# An antibody against a HIT domain-containing protein

A tyrosine, flanked by isoleucine and proline in a surface loop, marks the site this antibody Fv addresses on its target, a HIT domain-containing protein. All structures and binding effects here are computed, not measured, and reflect a model's judgement of the interface.

Target: MKTIFSKIINKEIKADIVYEDDDIIAFKDIYPAAPIHILFVPKKEIQNLAYATEDDLILLGKIQLAIAKVARDLGIDKEGYRVVSNIGDFGGQTVQQMHYHLLGGKKLGTKMD

Starting antibody: VH: EVQLVESGGGLVQPGGSLRLSCAASEFTLEEYNMSWVRQAPGKGLEWVSVIARGDVTYYADSVKGRFTISRDSSKNTLYLQMNSLRAEDTAVYYCARITKDPNLKYWGQGTLVTVSS VL: DIQMTQPPSPLFASVGDRVTITCRASQSIFDFLAWYQQKPGKAPKLLIYKASTLQSGVPSRFSGSGSETEFTLTISSLQPDDFATYYCQQTLQPPITFGQGTKVEIK

Here is the predicted structure of the unmutated complex.
Amino acid sequence: MKTIFSKIINKEIKADIVYEDDDIIAFKDIYPAAPIHILFVPKKEIQNLAYATEDDLILLGKIQLAIAKVARDLGIDKEGYRVVSNIGDFGGQTVQQMHYHLLGGKKLGTKMD
Amino acid sequence: EVQLVESGGGLVQPGGSLRLSCAASEFTLEEYNMSWVRQAPGKGLEWVSVIARGDVTYYADSVKGRFTISRDSSKNTLYLQMNSLRAEDTAVYYCARITKDPNLKYWGQGTLVTVSS
Amino acid sequence: DIQMTQPPSPLFASVGDRVTITCRASQSIFDFLAWYQQKPGKAPKLLIYKASTLQSGVPSRFSGSGSETEFTLTISSLQPDDFATYYCQQTLQPPITFGQGTKVEIK
């Protein structure tokens, strides 16, 4: 199954890449919900967190550390940011490939929906 | 139901300025990505500008540097400030709400801008 | 920028005809394509989004297909209400460009 993120990983569709290594790509959301809105996508095709297994332990850790690094590089680590991953239809997942949102650059509201 | 009402159109000379307004009702405008789209008489649809929820803005090359999209959350209103107007800016201007899919499901009725000597 | 190309207007058809309108993107847009219907003096109306998803309230005679660069809007049996201009739009990224439109006229 292919998604828009698969196309970005394979460089078939252009994105504004902020971070990339052998396992992870991160790029700006083109319809950002906050002044900083970055999507972190593992290159391994996993539908969402519910489909992760013990084999993904290191990858899941690497995603969190990459988020923290990018937040620090963008200067939002001191003031704070929000990390979100949406799982399934009720969780608001619209692209059926695992990804994490980094949101920041302003004071975020406390409403979680 | 959801409504978008444009206003502020009219006749203006080349080089002049206008500010278009789009009043939203039945939804909170700042919670959505919003767009301006225009249509010259007898011509097709042309995208003009987008403002995302995070206040990041995008413009068509034909209007970049001359037009500014903005919004006032206290008035639930979207604006398009149009400066240095040219004859080719003559069009009906629509505001529209972008869905999360995305697409333009909700449109206003449009307001006519005529740029003529 | 992503260019959207539709066939020359007008397209002549009779009530009951199967009508097919094509749309080509200058580069891959995956499935980020919407179809709109517009009648004179009216704002456009959304018909199809994500290339093939029918908008709520739109008659089932309308369907969309395609991906990447080649897309098709099909009206399975043209009705009198369907004589209008149809636009495709890429919704992948700004500039969110439209095709030039295809007007369906009575034969």

Numbering is sequential along each chain. H: and L: mark the antibody's heavy and light chains; unprefixed residues belong to the target. Each mutant is made from, and compared with, the template, the best design so far.

## H:p.Arg53Lys and L:p.Thr91Pro

Problem: H:Arg53, in CDR-H2, rests against Ala33, while L:Thr91, in CDR-L3, grazes Tyr31. What do lysine and proline do here?

Solution: By the model, the mutant is less likely to bind, so the starting design remains the template. Lysine still meets Ala33, and the backbone of L:Pro91 hydrogen-bonds to Tyr31. These contacts do not explain the setback.

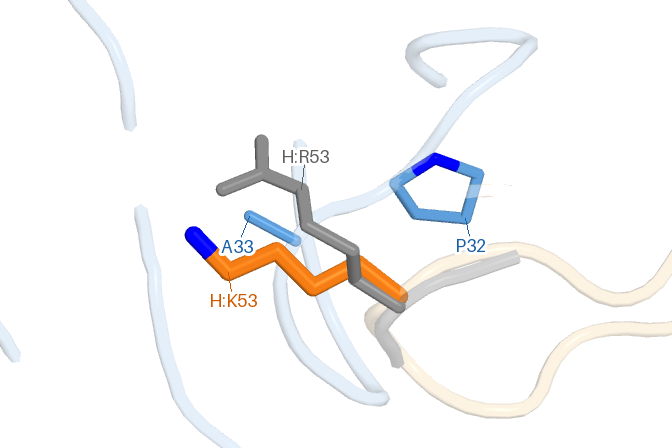
H:p.Arg53Lys beside Pro32 and Ala33, with the old side chain gray, the new one orange and target residues blue. Here and below, any dashes link polar atoms that lie close in one sampled model; a bond that most other predictions lack is treated as absent in the text.

## H:p.Ala52Gly and L:p.Ser28Glu

Problem: H:Ala52 packs against Tyr31 and Pro32, and L:Ser28, in CDR-L1, brushes Ile13. How does trimming one and charging the other fare?

Solution: Predicted binding becomes far less likely, and the template stands. The model cannot place the antibody reliably. Glycine may remove useful packing and loosen CDR-H2, although glutamate could also be responsible.

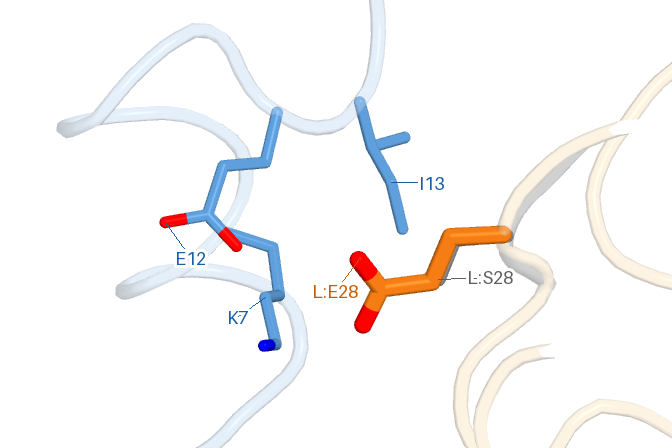
L:p.Ser28Glu near Lys7, Glu12 and Ile13, overlaid on the template's pose.

## H:p.Ala52Ser, H:p.Asp55Gly, H:p.Val56Thr and L:p.Phe30Val

Problem: In CDR-H2, H:Ala52 touches Tyr31 and Pro32, H:Val56 touches Pro32, and H:Asp55 has no lasting partner. In CDR-L1, L:Phe30 covers Lys2, Thr3, Ile4 and Lys7. What follows from these replacements?

Solution: The model finds this mutant more likely to bind, and it becomes the template. H:Ser52 keeps alanine's packing and adds a hydrogen bond to the Pro32 backbone. H:Thr56 stays on Pro32, H:Gly55 remains unengaged, and L:Val30 retains Ile4 and Lys7. Serine's bond plausibly helps, but its share cannot be separated.

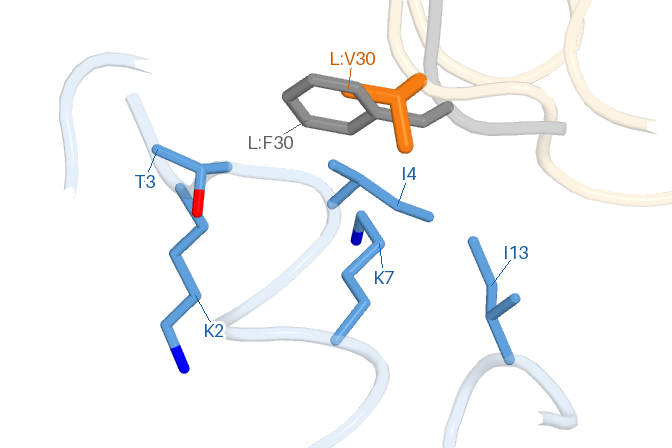
L:p.Phe30Val with Lys2, Thr3, Ile4, Lys7 and Ile13.

## H:p.Thr56Gly, L:p.Ser28Glu, L:p.Val30Pro and L:p.Leu92Val

Problem: H:Thr56 lies on Pro32, and L:Ser28 skims Lys7 and Ile13. L:Val30 meets Ile4 and Lys7, while L:Leu92, in CDR-L3, also meets Ile4. How does this set compare?

Solution: It is much less likely to bind, by the model, and is dropped. L:Glu28 forms a salt bridge with Lys7 but approaches the like-charged Glu12. H:Gly56 hardly reaches Pro32, L:Pro30 keeps only Lys7, L:Val92 shifts to Ile13, and L:Pro94 leaves Tyr31. Lost nonpolar packing probably outweighs the salt bridge.

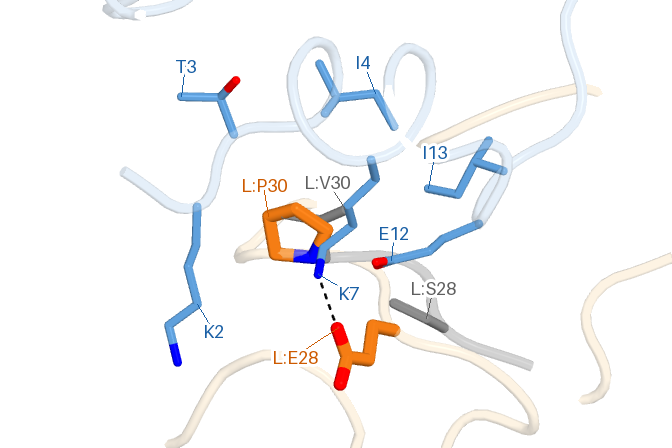
L:p.Val30Pro and L:p.Ser28Glu with Lys2, Thr3, Ile4, Lys7, Glu12 and Ile13.

## H:p.Arg53Leu, H:p.Ile98Tyr and L:p.Ser28Phe

Problem: H:Arg53 contacts Ala33, H:Ile98 in CDR-H3 grazes Tyr31, and L:Ser28 brushes Lys7 and Ile13. What do leucine and aromatic rings bring?

Solution: The computed chance of binding falls, leaving the template unchanged. H:Leu53 keeps Ala33, L:Phe28 packs on Ile13 and L:Ile96 gains Tyr31, but H:Tyr98 finds no stable partner. H:Val50 loses Tyr31 and H:Ser52 stops packing on Pro32, suggesting a disturbed heavy-chain fit.

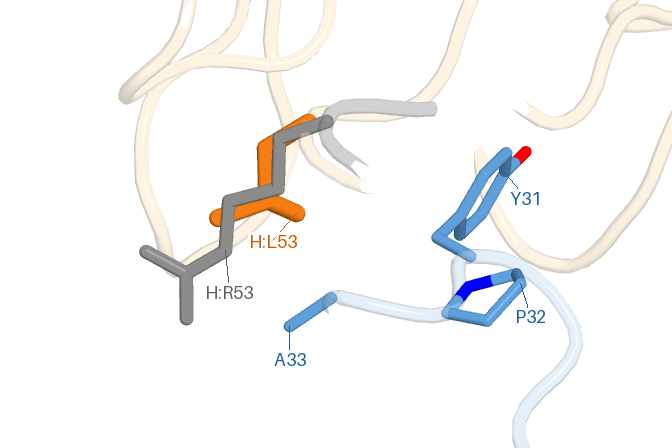
H:p.Arg53Leu beside Tyr31, Pro32 and Ala33.

## H:p.Ser52Tyr, L:p.Phe32Tyr, L:p.Thr91Ile and L:p.Pro94Ile

Problem: H:Ser52 packs on Tyr31 and Pro32, bonding to the latter's backbone. L:Phe32, in CDR-L1, rests on Ile4. In CDR-L3, L:Thr91 skims Tyr31 and L:Pro94 leans on it. What happens when all grow?

Solution: The model rates binding far less likely, and nothing is kept. No trustworthy pose emerges. A tyrosine ring may not fit serine's close quarters, though the other replacements could contribute.

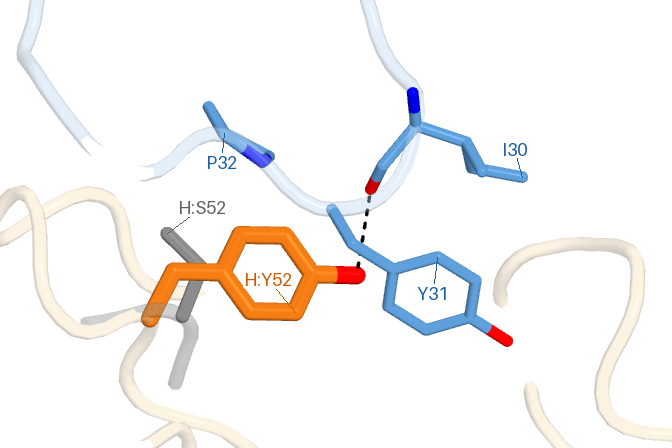
H:p.Ser52Tyr with Ile30, Tyr31 and Pro32.

## L:p.Phe32Tyr, L:p.Leu92Val and L:p.Ile96Pro

Problem: L:Phe32 and L:Leu92 both press on Ile4, while L:Ile96, in CDR-L3, only brushes Tyr31. How do these light-chain replacements fare?

Solution: Binding is more likely, by the model, and all three enter the template. Their own contacts stay much the same, but H:Tyr58 and H:Pro102 now pack on Tyr31. Proline may reshape CDR-L3 so that the chains close around the ring. L:Tyr32 and L:Val92 each appeared in a rejected mutant, so context matters.

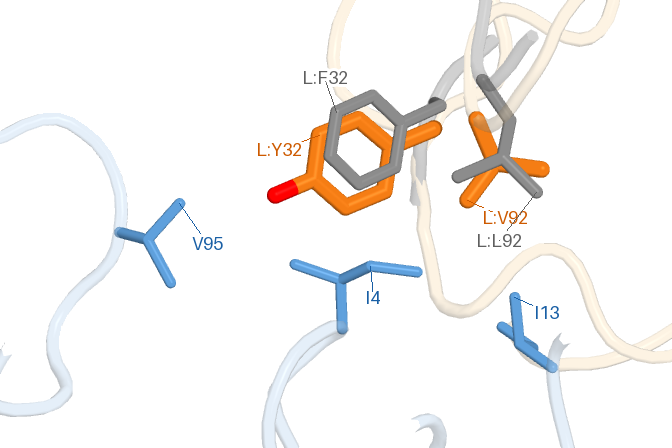
L:p.Leu92Val and L:p.Phe32Tyr with Ile4, Ile13 and Val95.

## H:p.Tyr58Asn and L:p.Pro94Leu

Problem: H:Tyr58, in CDR-H2, packs on Ile30 and Tyr31 and hydrogen-bonds to the Ile30 backbone. L:Pro94 also touches Ile30. What comes of shrinking one and enlarging the other?

Solution: This mutant is more likely to bind in the model and takes over as template. H:Asn58 makes no lasting contact, but L:Leu94 packs on Tyr31, as H:Ile98 now does. Removing the bulky antibody tyrosine may make room for leucine, whose nonpolar branch suits the target's ring.

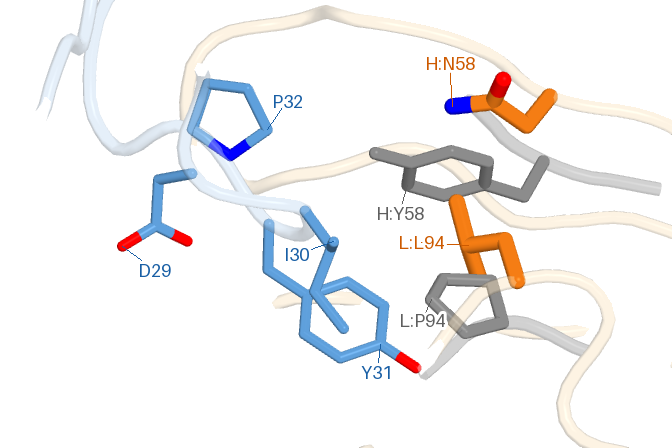
H:p.Tyr58Asn and L:p.Pro94Leu with Asp29, Ile30, Tyr31 and Pro32.

## H:p.Thr56Leu, H:p.Pro102Met and L:p.Tyr32Leu

Problem: H:Thr56 touches Pro32, H:Pro102 in CDR-H3 touches Tyr31, and L:Tyr32 touches Ile4. What do flexible nonpolar side chains offer?

Solution: The model judges the mutant less likely to bind, so the template holds. Each position keeps its partner, and H:Leu56 also reaches Pro35. The contacts leave the decline unexplained, though losing rigid rings may matter.

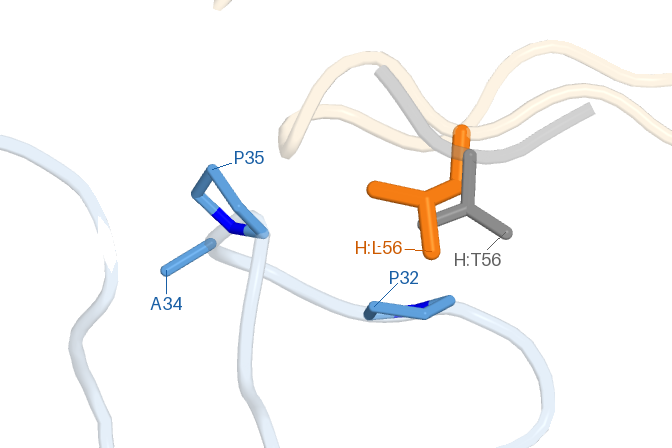
H:p.Thr56Leu beside Pro32, Ala34 and Pro35.

## H:p.Ser52Leu, H:p.Ile98Glu and L:p.Val92Gln

Problem: H:Ser52 touches Tyr31 and bonds to Pro32, H:Ile98 packs on Tyr31, and L:Val92 packs on Ile4. What if their polarities are reversed?

Solution: The predicted likelihood of binding drops sharply, and the mutant is discarded. Its pose is uncertain. Leucine cannot make serine's hydrogen bond, while glutamate and glutamine bring polar groups to nonpolar contacts; any of these could hurt.

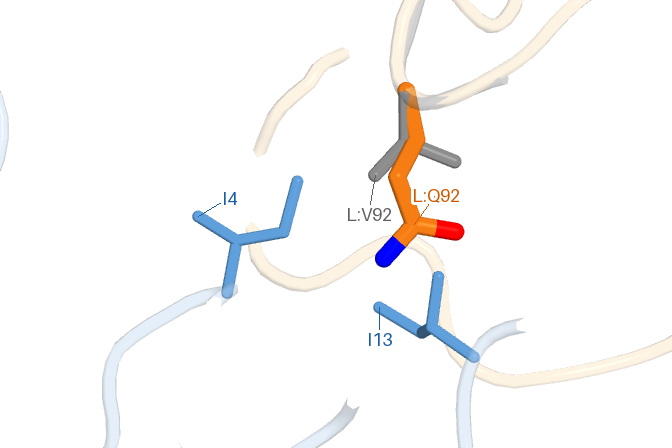
L:p.Val92Gln near Ile4 and Ile13, overlaid on the template's pose.

## H:p.Ser52Asn, H:p.Ile98Glu and L:p.Tyr32Leu

Problem: H:Ser52 sits against Tyr31 and Pro32, H:Ile98 against Tyr31, and L:Tyr32 against Ile4. How does the combination with asparagine behave?

Solution: By the model it is far less likely to bind, and the template stays. H:Asn52 keeps the packing but loses the bond to Pro32. H:Glu98 and L:Leu32 scarcely reach their partners, and H:Asn33 and H:Val50 lose Tyr31. The enclosure around the ring appears to loosen.

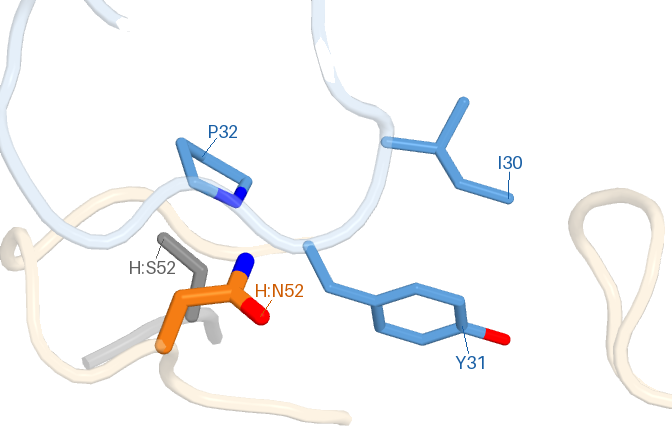
H:p.Ser52Asn with Ile30, Tyr31 and Pro32.

## L:p.Tyr32Val and L:p.Pro96Trp

Problem: L:Tyr32 lies on Ile4, and L:Pro96 just grazes Tyr31. What is the effect of removing one aromatic side chain and adding another?

Solution: Binding becomes much less likely in the model, so neither is retained. L:Trp96 packs on Tyr31 and hydrogen-bonds to it, and the L:Thr91 backbone bonds to it too. However, H:Asn33, H:Val50 and H:Ile98 lose the ring, and L:Val32 hardly reaches Ile4. Tryptophan may displace the heavy chain's packing.

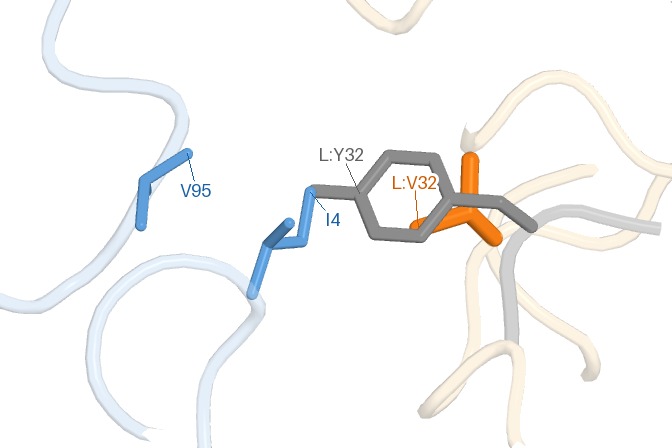
L:p.Tyr32Val with Ile4 and Val95.

## L:p.Thr91Arg and L:p.Leu94Lys

Problem: L:Thr91 now brushes Ile30, and L:Leu94 packs on Tyr31. How do positive charges fare in CDR-L3?

Solution: The model makes this mutant far less likely to bind, and the template remains. L:Arg91 hydrogen-bonds to Tyr31, while L:Lys94 packs on Ile30 and bonds to its backbone. Those bonds probably cannot repay the loss of leucine's packing and the cost of drawing charges out of water.

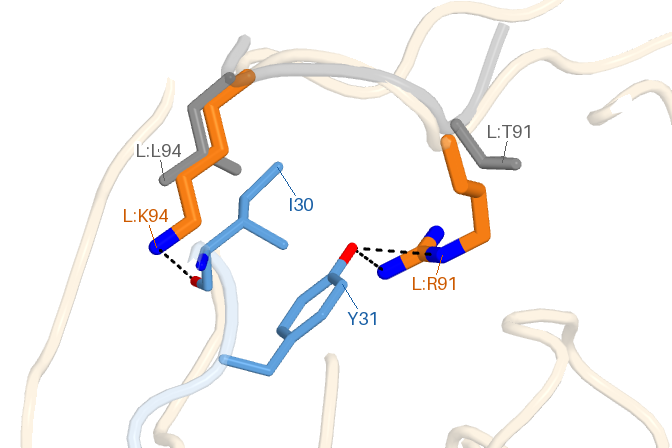
L:p.Leu94Lys and L:p.Thr91Arg beside Ile30 and Tyr31.

## L:p.Gln27Phe and L:p.Val30Gln

Problem: In CDR-L1, L:Gln27 skims Glu12, and L:Val30 packs on Ile4 and Lys7. What do phenylalanine and glutamine change?

Solution: Modelled binding is less likely, and the pair is set aside. L:Phe27 packs on Glu12 and Ile13. L:Gln30 bonds to the backbones of Lys2 and Ile4 and lies against Thr3 and Lys7, but gives up packing on Ile4, which may be the costlier change.

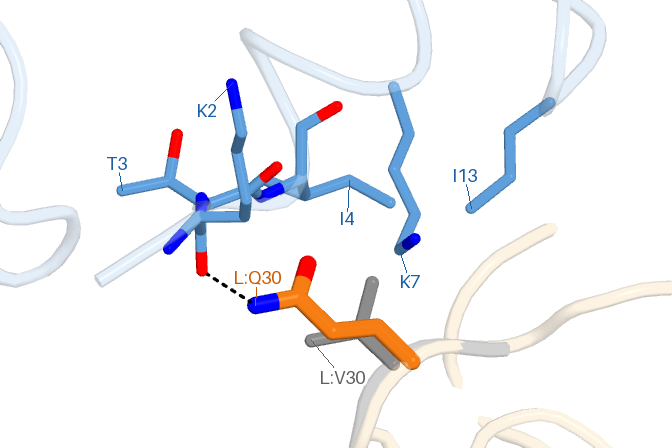
L:p.Val30Gln with Lys2, Thr3, Ile4, Lys7 and Ile13.

## H:p.Arg53Ser, H:p.Gly54Lys, L:p.Val30Leu and L:p.Leu94Tyr

Problem: H:Arg53 rests on Ala33, and H:Gly54 makes a backbone-to-backbone hydrogen bond with Pro32. L:Val30 meets Ile4 and Lys7, and L:Leu94 meets Tyr31. What results from replacing them together?

Solution: This mutant is far less likely to bind, by the model, and is not adopted. No dependable pose is found. The CDR-H2 turn may need glycine's backbone freedom, but that replacement is not tested alone.

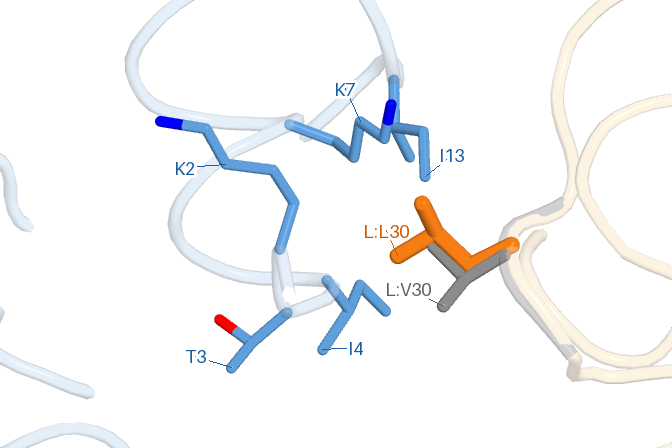
L:p.Val30Leu near Lys2, Thr3, Ile4, Lys7 and Ile13, overlaid on the template's pose.

## The resulting design

The best design carries H:p.Ala52Ser, H:p.Asp55Gly, H:p.Val56Thr, H:p.Tyr58Asn, L:p.Phe30Val, L:p.Phe32Tyr, L:p.Leu92Val, L:p.Pro94Leu and L:p.Ile96Pro. The model places it confidently and finds it far more likely to bind than the starting antibody.

Final antibody: VH: EVQLVESGGGLVQPGGSLRLSCAASEFTLEEYNMSWVRQAPGKGLEWVSVISRGGTTNYADSVKGRFTISRDSSKNTLYLQMNSLRAEDTAVYYCARITKDPNLKYWGQGTLVTVSS VL: DIQMTQPPSPLFASVGDRVTITCRASQSIVDYLAWYQQKPGKAPKLLIYKASTLQSGVPSRFSGSGSETEFTLTISSLQPDDFATYYCQQTVQLPPTFGQGTKVEIK

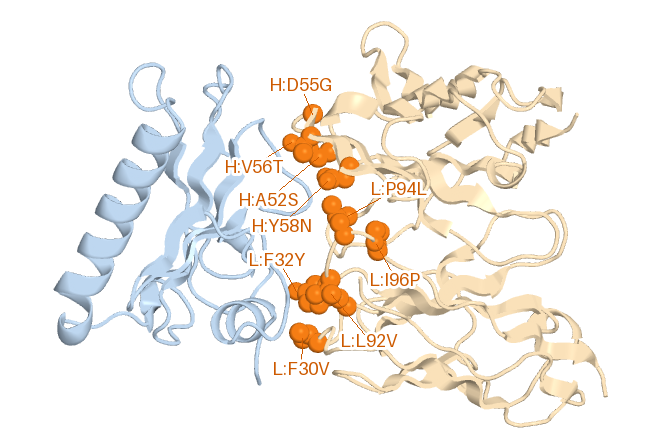
The final complex, with the target pale blue, the antibody pale orange and side chains that differ from the start as orange spheres.

## What this target wants

The predictions favor a snug, mostly nonpolar enclosure for Tyr31, formed by H:Asn33, H:Val50, H:Ser52, H:Ile98, H:Pro102 and L:Leu94. Next door, they favor hydrogen bonds to the Pro32 backbone from the small H:Ser52 and H:Gly54, with H:Thr56 against Pro32 and H:Arg53 against Ala33.

On the target's helix, they favor covering Ile4 with the compact L:Val30 and L:Val92 and an aromatic ring at L:32. Framework residue L:Glu68 pairs with Lys7 in both the starting and final designs.

They disfavor glycine or anything larger than serine at H:52, charges at H:98, L:91 or L:94, tryptophan at L:96, and glutamate at L:28 near Glu12. Because replacements always come in groups, these preferences are inferences. The recurring pattern is that new polar contacts do not rescue mutants that surrender packing on Tyr31 or Ile4.